The target is a C39 family peptidase from Pseudomonadota.

Target sequence: WKARRDFNIVKQDLDFSCGAASVATLLNNFYGQTLTEEEVLEKLGKEQMRASFEDMRRIMPDLGFEAKGYALSFEQLAQLKIPVIVYLKYRKDDHFSVLRGIGGNTVLLADPSPGHVSMSRAQFLEVWQTREGNLAGKILAVVPK

Starting binder sequence: DEEAEDQVRFLGPLLGVRLTLVKAARNPASGTIVLAADYGGDRYLFVLRKSDDPDELVLTDLEPLPKEEADRRYEAYVEEIRR

The two are predicted to dock like this:
């Protein structure tokens, strides 16, 4: 059952590699690439540090893509028609994951740590709405060049 | 306006539609962009505001409207950013 949970997901091998794994998962599954986590880490050039959205954005042209960061409400997030990378803030840890879709009150992630996971809207918002004084969460949108 | 066209290039795929930019207005001091773009008989309005993260914009509208209604709201946003 673990193999089914992790199907088509590039799993993170390191505590800091969730961004690289998320990029590889997105590009492989939605854009037909064959990237490994290691290949993405090499392009990021980060030694033992989590990549930021800015780091991910900067390497996208070398991979044949372009990226932009947006802050969105959940209602706006639910209107999107392509997967995006989301920034999640657990109590003391930053995390990146791939949003596959939203159906009703359920958020579907292709996550580099647990694999394919569903969350309720409430569970997702607790970690995705990271901006004090607003309801916005952060995404990185990626499109081909 | 190159920036407005660049935003439409991203917003179209995000919403699953082919958008054609119609008009845009900017407040250079605040960094706010108001733009209107068409798909079929509908006009999408986007308001992109500067955030505390300099590498991202806050997006406030993603829904299509009939053109007359969209134009009224566009003008209201343009007046707002000119203050």
């Amino acid at each position: 059952w673990k193999a089914r949970r992790d199907f088509n997901i590039v799993k993170q091998d390191l505590d800091f590699s969730c961004g690289a794994a998320s990029v590889a998962t997105l590009l492989n599954n939605f854009y037909g690439q064959t990237l490994t986590e290691e290949e993405v880490l090499e392009k990021l050039g980060k030694e033992q540090m989590r990549a930021s959205f800015e780091d991910m954005r900067r390497i996208m042209p070398d991979l044949g893509f372009e990226a932009k960061g947006y802050a969105l409400s959940f209602e706006q997030l639910a209107q999107l028609k392509i997967p995006v990378i989301v920034y999640l803030k657990y109590r003391k840890d930053d995390h990146f994951s791939v949003l596959r879709g939203i159906g009703g009150n359920t958020v579907l992630l292709a996550d580099p740590s647990p694999g394919h996971v569903s969350m309720s809207r409430a569970q997702f918002l607790e970690v995705w709405q990271t901006r004090e004084g607003n309801l916005a969460g952060k995404i990185l949108a990626v499109v081909p060049k | 306006d190159e920036e407005a066209e660049d935003q439409v290039r991203f917003l179209g795929p995000l919403l699953g539609v082919r958008l054609t930019l119609v008009k845009a207005a900017r407040n250079p001091a605040s960094g706010t962009i108001v733009l209107a773009a068409d798909y079929g008989g509908d006009r999408y309005l986007f308001v992109l505001r500067k955030s505390d993260d300099p590498d991202e914009l806050v997006l406030t509208d993603l829904e299509p409207l009939p053109k007359e209604e969209a134009d009224r709201r566009y003008e209201a946003y343009v007046e707002e950013i000119r203050r």

None of these binders has been made or tested, so all structures and effects on binding are predictions.

## Mutant 1: L11V+V58L

In the starting design, our first reference, helix residue L11 rests on target Y70 and strand residue V58 on target A71. The mutant ranks about the same and is set aside. The shorter V11 only grazes Y70, while L58 still covers A71, suggesting some tolerance for changes in size.

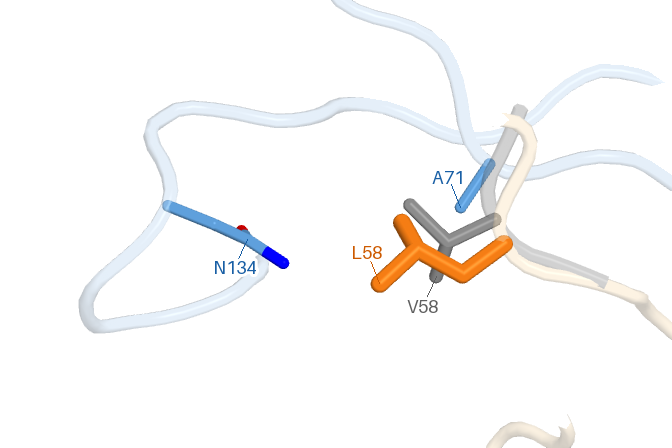
V58L near target A71 and N134, with the old side chain gray, the new one orange and target residues blue. Only one of the repeated predictions is pictured each time, with dashes for its possible hydrogen bonds; a bond that most other predictions lack is treated as absent in the text.

## Mutant 2: F10I+L15W

In the binder's first helix, F10 lies across target E66, A67, K68, A141 and V143, while L15 brushes target Q79 and K81. The pair is predicted to weaken binding sharply. No reliable pose emerges, so lost aromatic coverage and tryptophan's bulk are only possible causes.

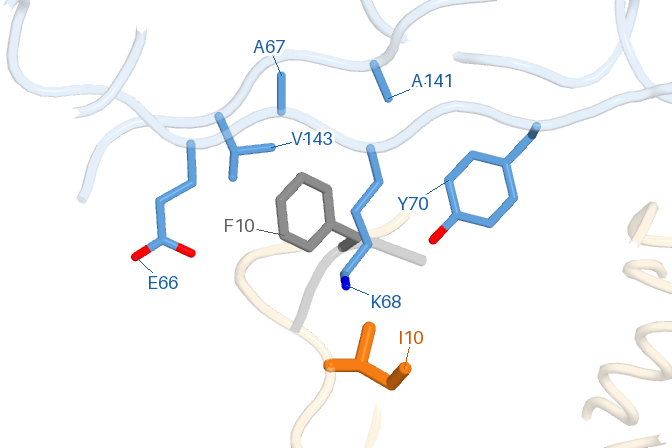
F10I, overlaid on the reference pose, near target K68, Y70, A141 and V143.

## Mutant 3: Q7E+R9Y+V58A

Binder Q7 touches target K68 and hydrogen-bonds to target Y70, R9 forms a salt bridge with target E66, and V58 meets target A71. This mutant ranks far worse. Its placement is too uncertain to interpret, though tyrosine cannot replace arginine's charge.

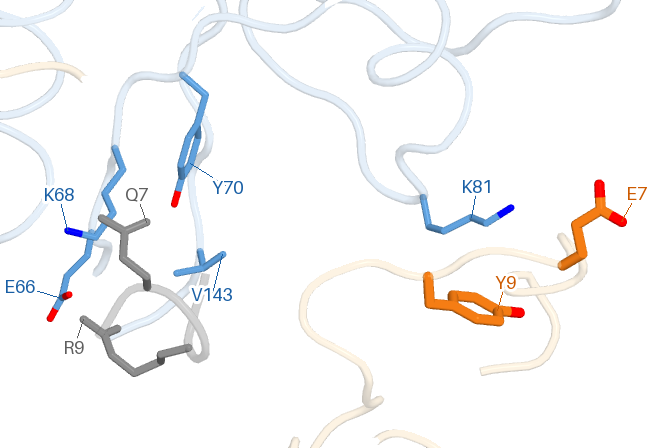
R9Y+Q7E, overlaid on the reference pose, near target E66, K68 and Y70.

## Mutant 4: P13R+L59I

Helix residue P13 touches target V143. Strand residue L59 contacts target L72, and its backbone hydrogen-bonds to target A71 and Q76. The mutations are expected to enhance affinity, and this mutant becomes the reference.

R13 retains V143 and adds a hydrogen bond to the backbone of target P144. I59 keeps leucine's interactions and adds packing against target Y70 and Q76. Either may help: arginine has reach, and β-branched isoleucine suits a strand.

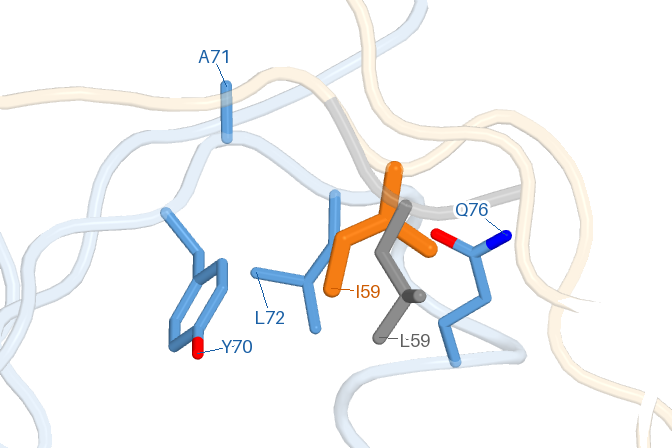
L59I among target Y70, A71, L72 and Q76.

## Mutant 5: Q7E+F10Y+S51Q

Binder Q7 hydrogen-bonds to target Y70, F10 covers the patch around target A141, and loop residue S51 grazes target R131. Predicted binding diminishes greatly.

Yet E7 gains a salt bridge to target K68, Y10 hydrogen-bonds to the target backbone at K68 and A141, and Q51 hydrogen-bonds to R131. These bonds may not repay the cost of burying polar groups, and Y10 loses packing against target A67 and A141.

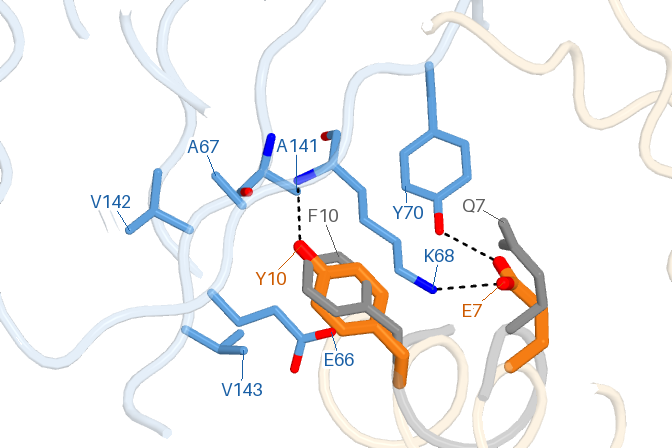
F10Y+Q7E near target K68, Y70, A141 and V143.

## Mutant 6: R9H+F10E+L62S

Binder R9 pairs with target E66, F10 covers the adjoining patch, and strand residue L62 leans on target Q76. A large drop in affinity is expected. H9 makes no lasting contact, E10 trades broad packing for a salt bridge to target K68, and S62 hydrogen-bonds to Q76. Polar links probably cannot replace the lost nonpolar surface.

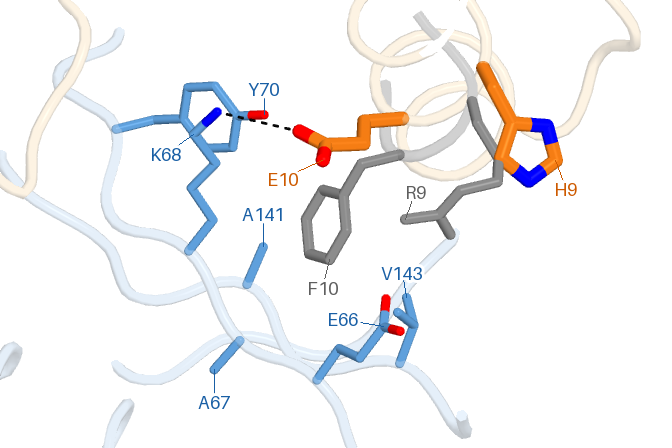
F10E+R9H near target E66, K68, A141 and V143.

## Mutant 7: L11W+L57V+V58T

Binder L11 and L57 touch target Y70, the L57 backbone pairs with target G69 and A71, and V58 meets A71. The ranking is essentially unchanged, so the reference stays. W11 hydrogen-bonds to Y70 and reaches target L72 and L80, V57 preserves the pairing, and T58 largely leaves A71. Gains and losses may cancel.

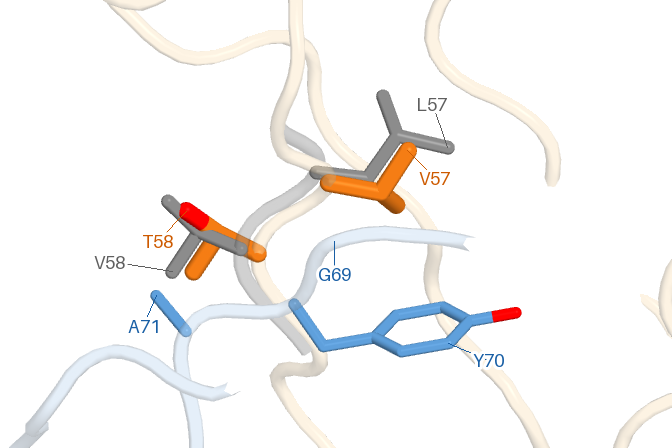
L57V+V58T beside target G69, Y70 and A71.

## Mutant 8: D52G

In the reference, loop residue D52 only skims target R131. Glycine leaves predicted binding about level and is not retained. G52 has no persistent contact, but binder D53 now forms a salt bridge with R131, perhaps compensating.

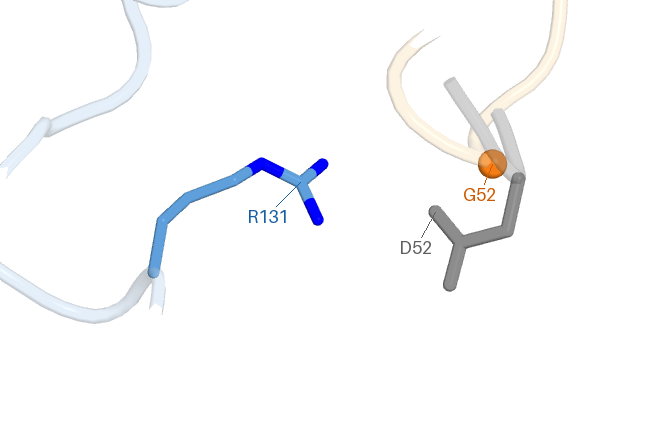
D52G near target R131.

## Mutant 9: R9W+L14Y+L62Y

Binder R9 pairs with target E66, L14 nestles against target Y70, I82 and A141, and L62 touches target Q76. The combination ranks much worse.

W9 exchanges its salt bridge for contact with target V143. Y14 shifts toward target L72 and L80, leaving Y70 and A141, and Y62 hydrogen-bonds to target Q79. Binder R13 also loses its bond to target P144, so the large rings may disturb how the helix sits.

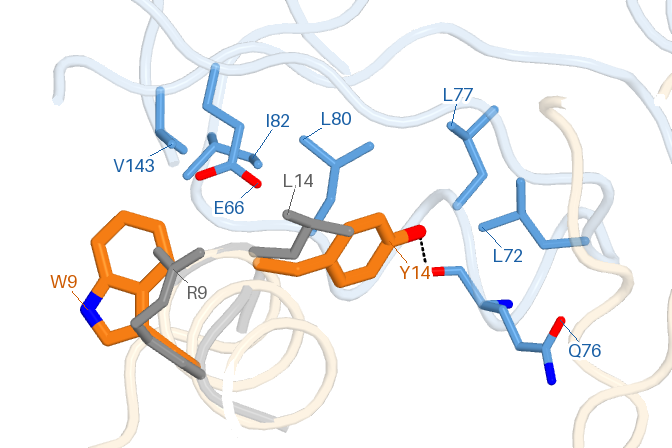
L14Y+R9W near target E66, L72, L80, I82 and V143.

## Mutant 10: L35I

L35, in the binder's second strand, has no regular contact with the target. The mutation is predicted to strengthen binding and enters the reference. I35 also stays clear, but binder Q7 regains target K68 and the L62 backbone hydrogen-bonds to target Q79. The effect is presumably indirect, through the binder's own packing.

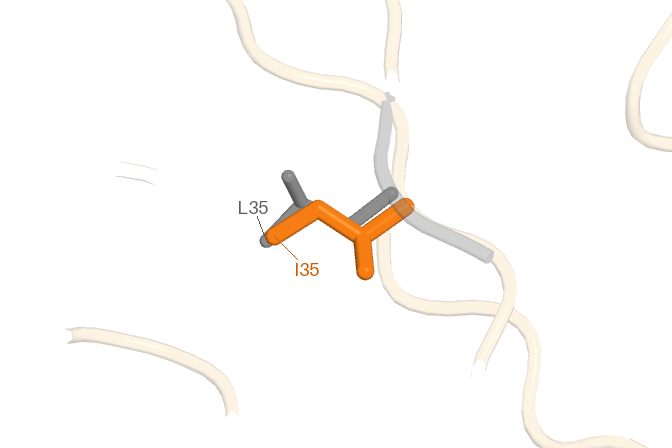
L35I, with no target residue close enough to draw.

## Mutant 11: L14I+D55H+V58L

Binder L14 contacts target Y70, I82 and A141, with a backbone bond to target K81. Loop residue D55 touches target E54 and pairs with target R57, while V58 grazes target A71 and N134. This mutant ranks better and takes over as the reference.

I14 exchanges Y70 for target L80, H55 loses the salt bridge but removes a negative charge beside E54, and L58 reaches A71 and target E132. Closer fit or reduced repulsion could explain the gain.

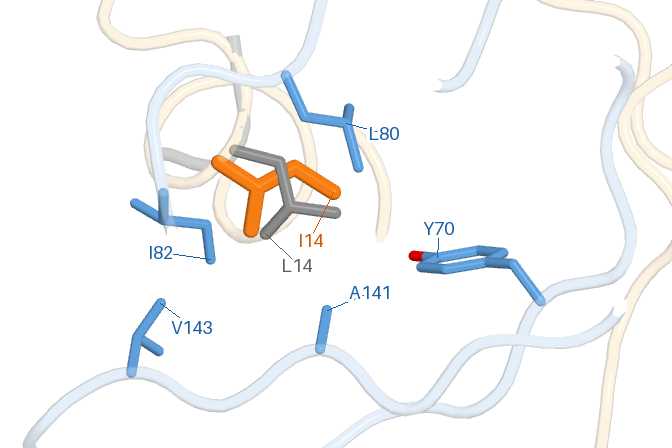
L14I among target Y70, L80, I82 and A141.

## Mutant 12: F10N+I59M

Binder F10 spans the patch from target E66 to V143, and I59 sits against target Y70, L72 and Q76. Binding is predicted to weaken severely. N10 reaches only target K68 and Y70, while M59 loses the backbone bonds and merely brushes target A71. Both helix and strand seem to lose an anchor.

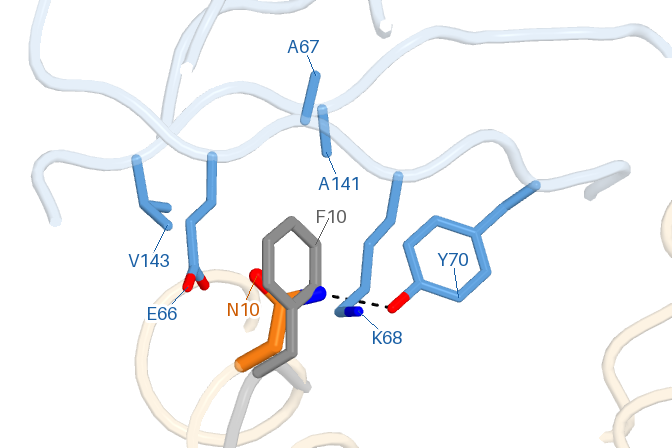
F10N near target K68, Y70, A141 and V143.

## Mutant 13: H55K+L57A

Binder H55 touches target E54, and L57 pairs with the target strand while contacting Y70. The pair is expected to reduce affinity. K55 still meets E54 but brings positive charge near target R57. A57 keeps its backbone bonds, with less surface for Y70. Either repulsion or thinner packing could be responsible.

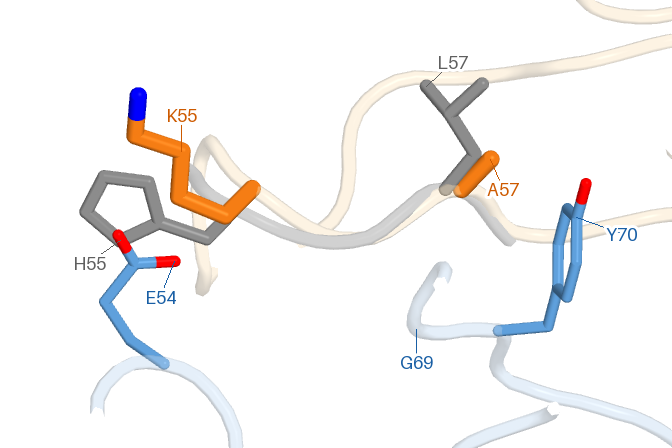
L57A+H55K near target E54, G69 and Y70.

## Mutant 14: L62N

Binder L62 lies against target Q76 and Q79, with a backbone bond to Q79. Asparagine ranks worse. N62 touches Q76 and hydrogen-bonds to Q79 but no longer packs against the latter. Even these polar neighbors seem to prefer a nonpolar side chain along their stems.

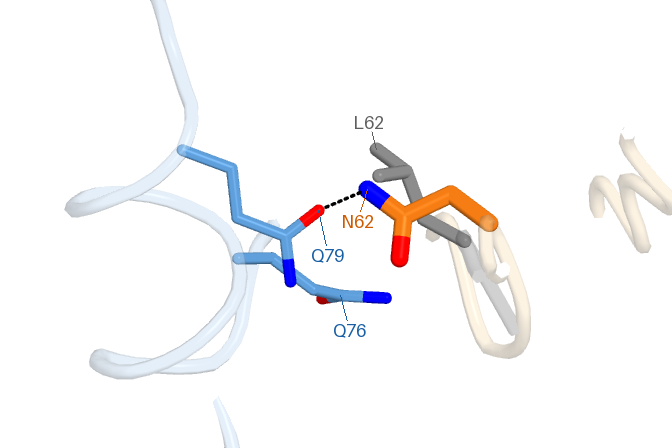
L62N beside target Q76 and Q79.

## Mutant 15: L15E+L57I

Binder L15 rests on target Q79, and L57 contacts target Y70 within the strand pairing. These mutations are predicted to diminish binding substantially. I57 preserves leucine's contacts, whereas E15 only skims target Q79, L80 and K81, and binder I14 loses target A141. Glutamate is the likelier cause, though it is not tried alone.

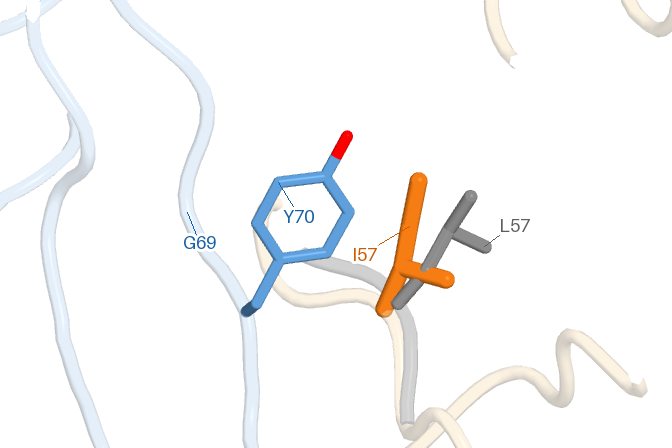
L57I beside target G69 and Y70.

## Mutant 16: D53E+L62M

Loop residue D53 forms a salt bridge with target K138, and L62 lies along target Q76 and Q79. The changes are predicted to boost binding, giving a new reference. Both replacements keep those contacts, and binder H55 gains hydrogen bonds to target E54 and R57. The longer, flexible side chains may let loop and strand settle better.

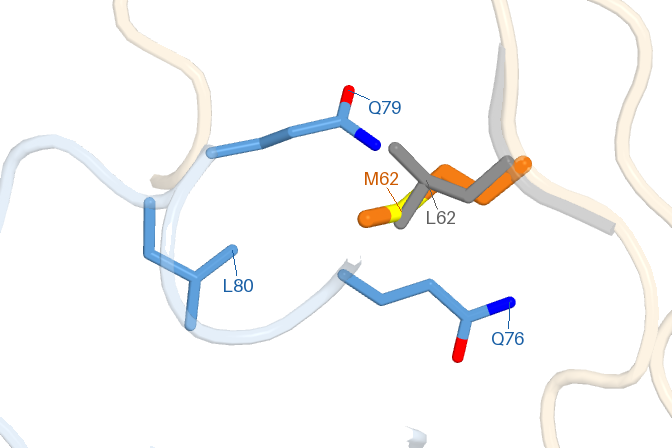
L62M near target Q76, Q79 and L80.

## Mutant 17: I59R

Binder I59 contacts target Y70, L72 and Q76, with backbone bonds to target A71 and Q76. With arginine, the design ranks far worse. R59 loses all of these and meets target N134 instead. A long, charged side chain apparently cannot occupy this largely nonpolar site while preserving the strand pairing.

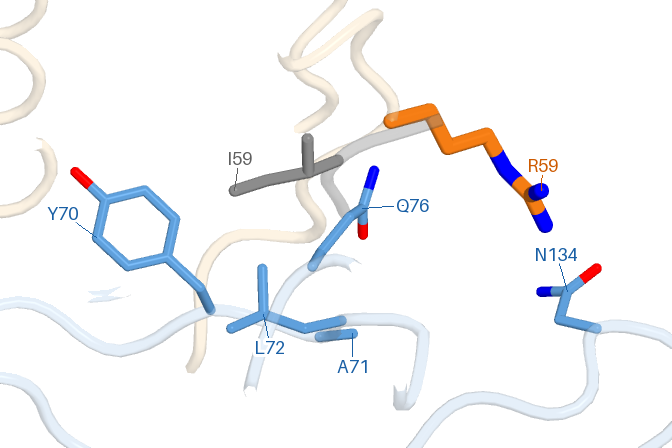
I59R with target Y70, A71, L72, Q76 and N134.

## Mutant 18: D52E

Binder D52 now forms a salt bridge with target R131. Glutamate makes little difference to expected affinity, and the reference stands. E52 hardly reaches R131, suggesting, as glycine did, that this bridge is dispensable.

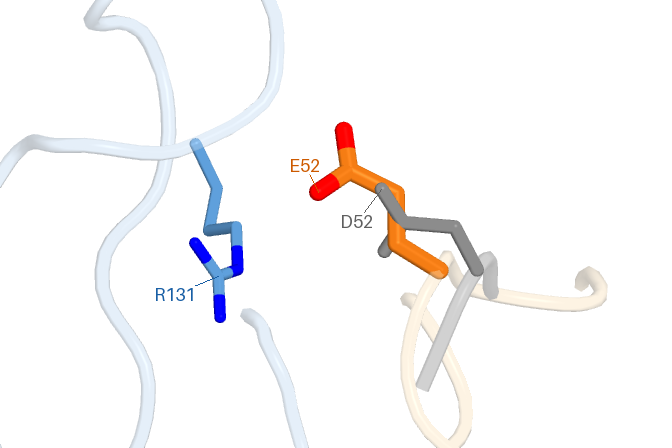
D52E near target R131.

## What the target wants

The best design is mutant 16, carrying P13R+L14I+L35I+D53E+D55H+V58L+L59I+L62M. It ranks far better than the start, and its interface is confidently predicted.

Final binder sequence: DEEAEDQVRFLGRILGVRLTLVKAARNPASGTIVIAADYGGDRYLFVLRKSDEPHELLITDMEPLPKEEADRRYEAYVEEIRR

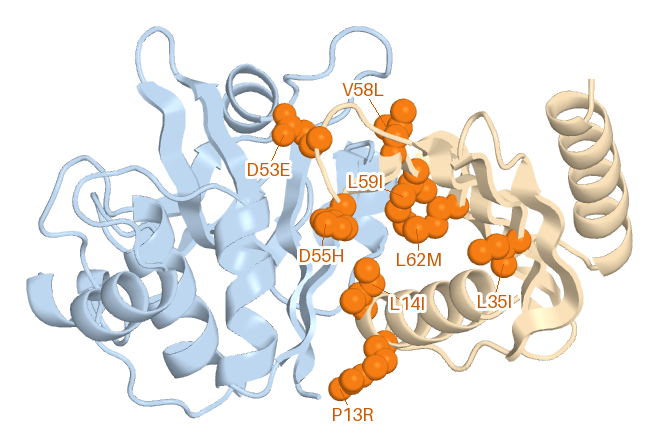
The final complex, with the target pale blue, the binder pale orange and side chains changed from the start as orange spheres.

The predictions favor a helix and a strand that meet around target Y70. On the helix, they favor phenylalanine at binder position 10 and an aliphatic residue at 14, facing target I82 and A141. Every mutant replacing F10, R9 or L15 ranks far worse, although each carries other mutations too. On the strand, they favor backbone pairing with target G69 and A71, isoleucine at binder position 59, and leucine or methionine at 62.

Around this core, the best binder pairs R9 with target E66, R13 with the target P144 backbone, E53 with target K138, and H55 with target E54 and R57. Binder positions 11, 52 and 58 appear more tolerant. The predictions argue against charge at 59, small polar residues at 10 or 62, and trading nonpolar packing for extra hydrogen bonds.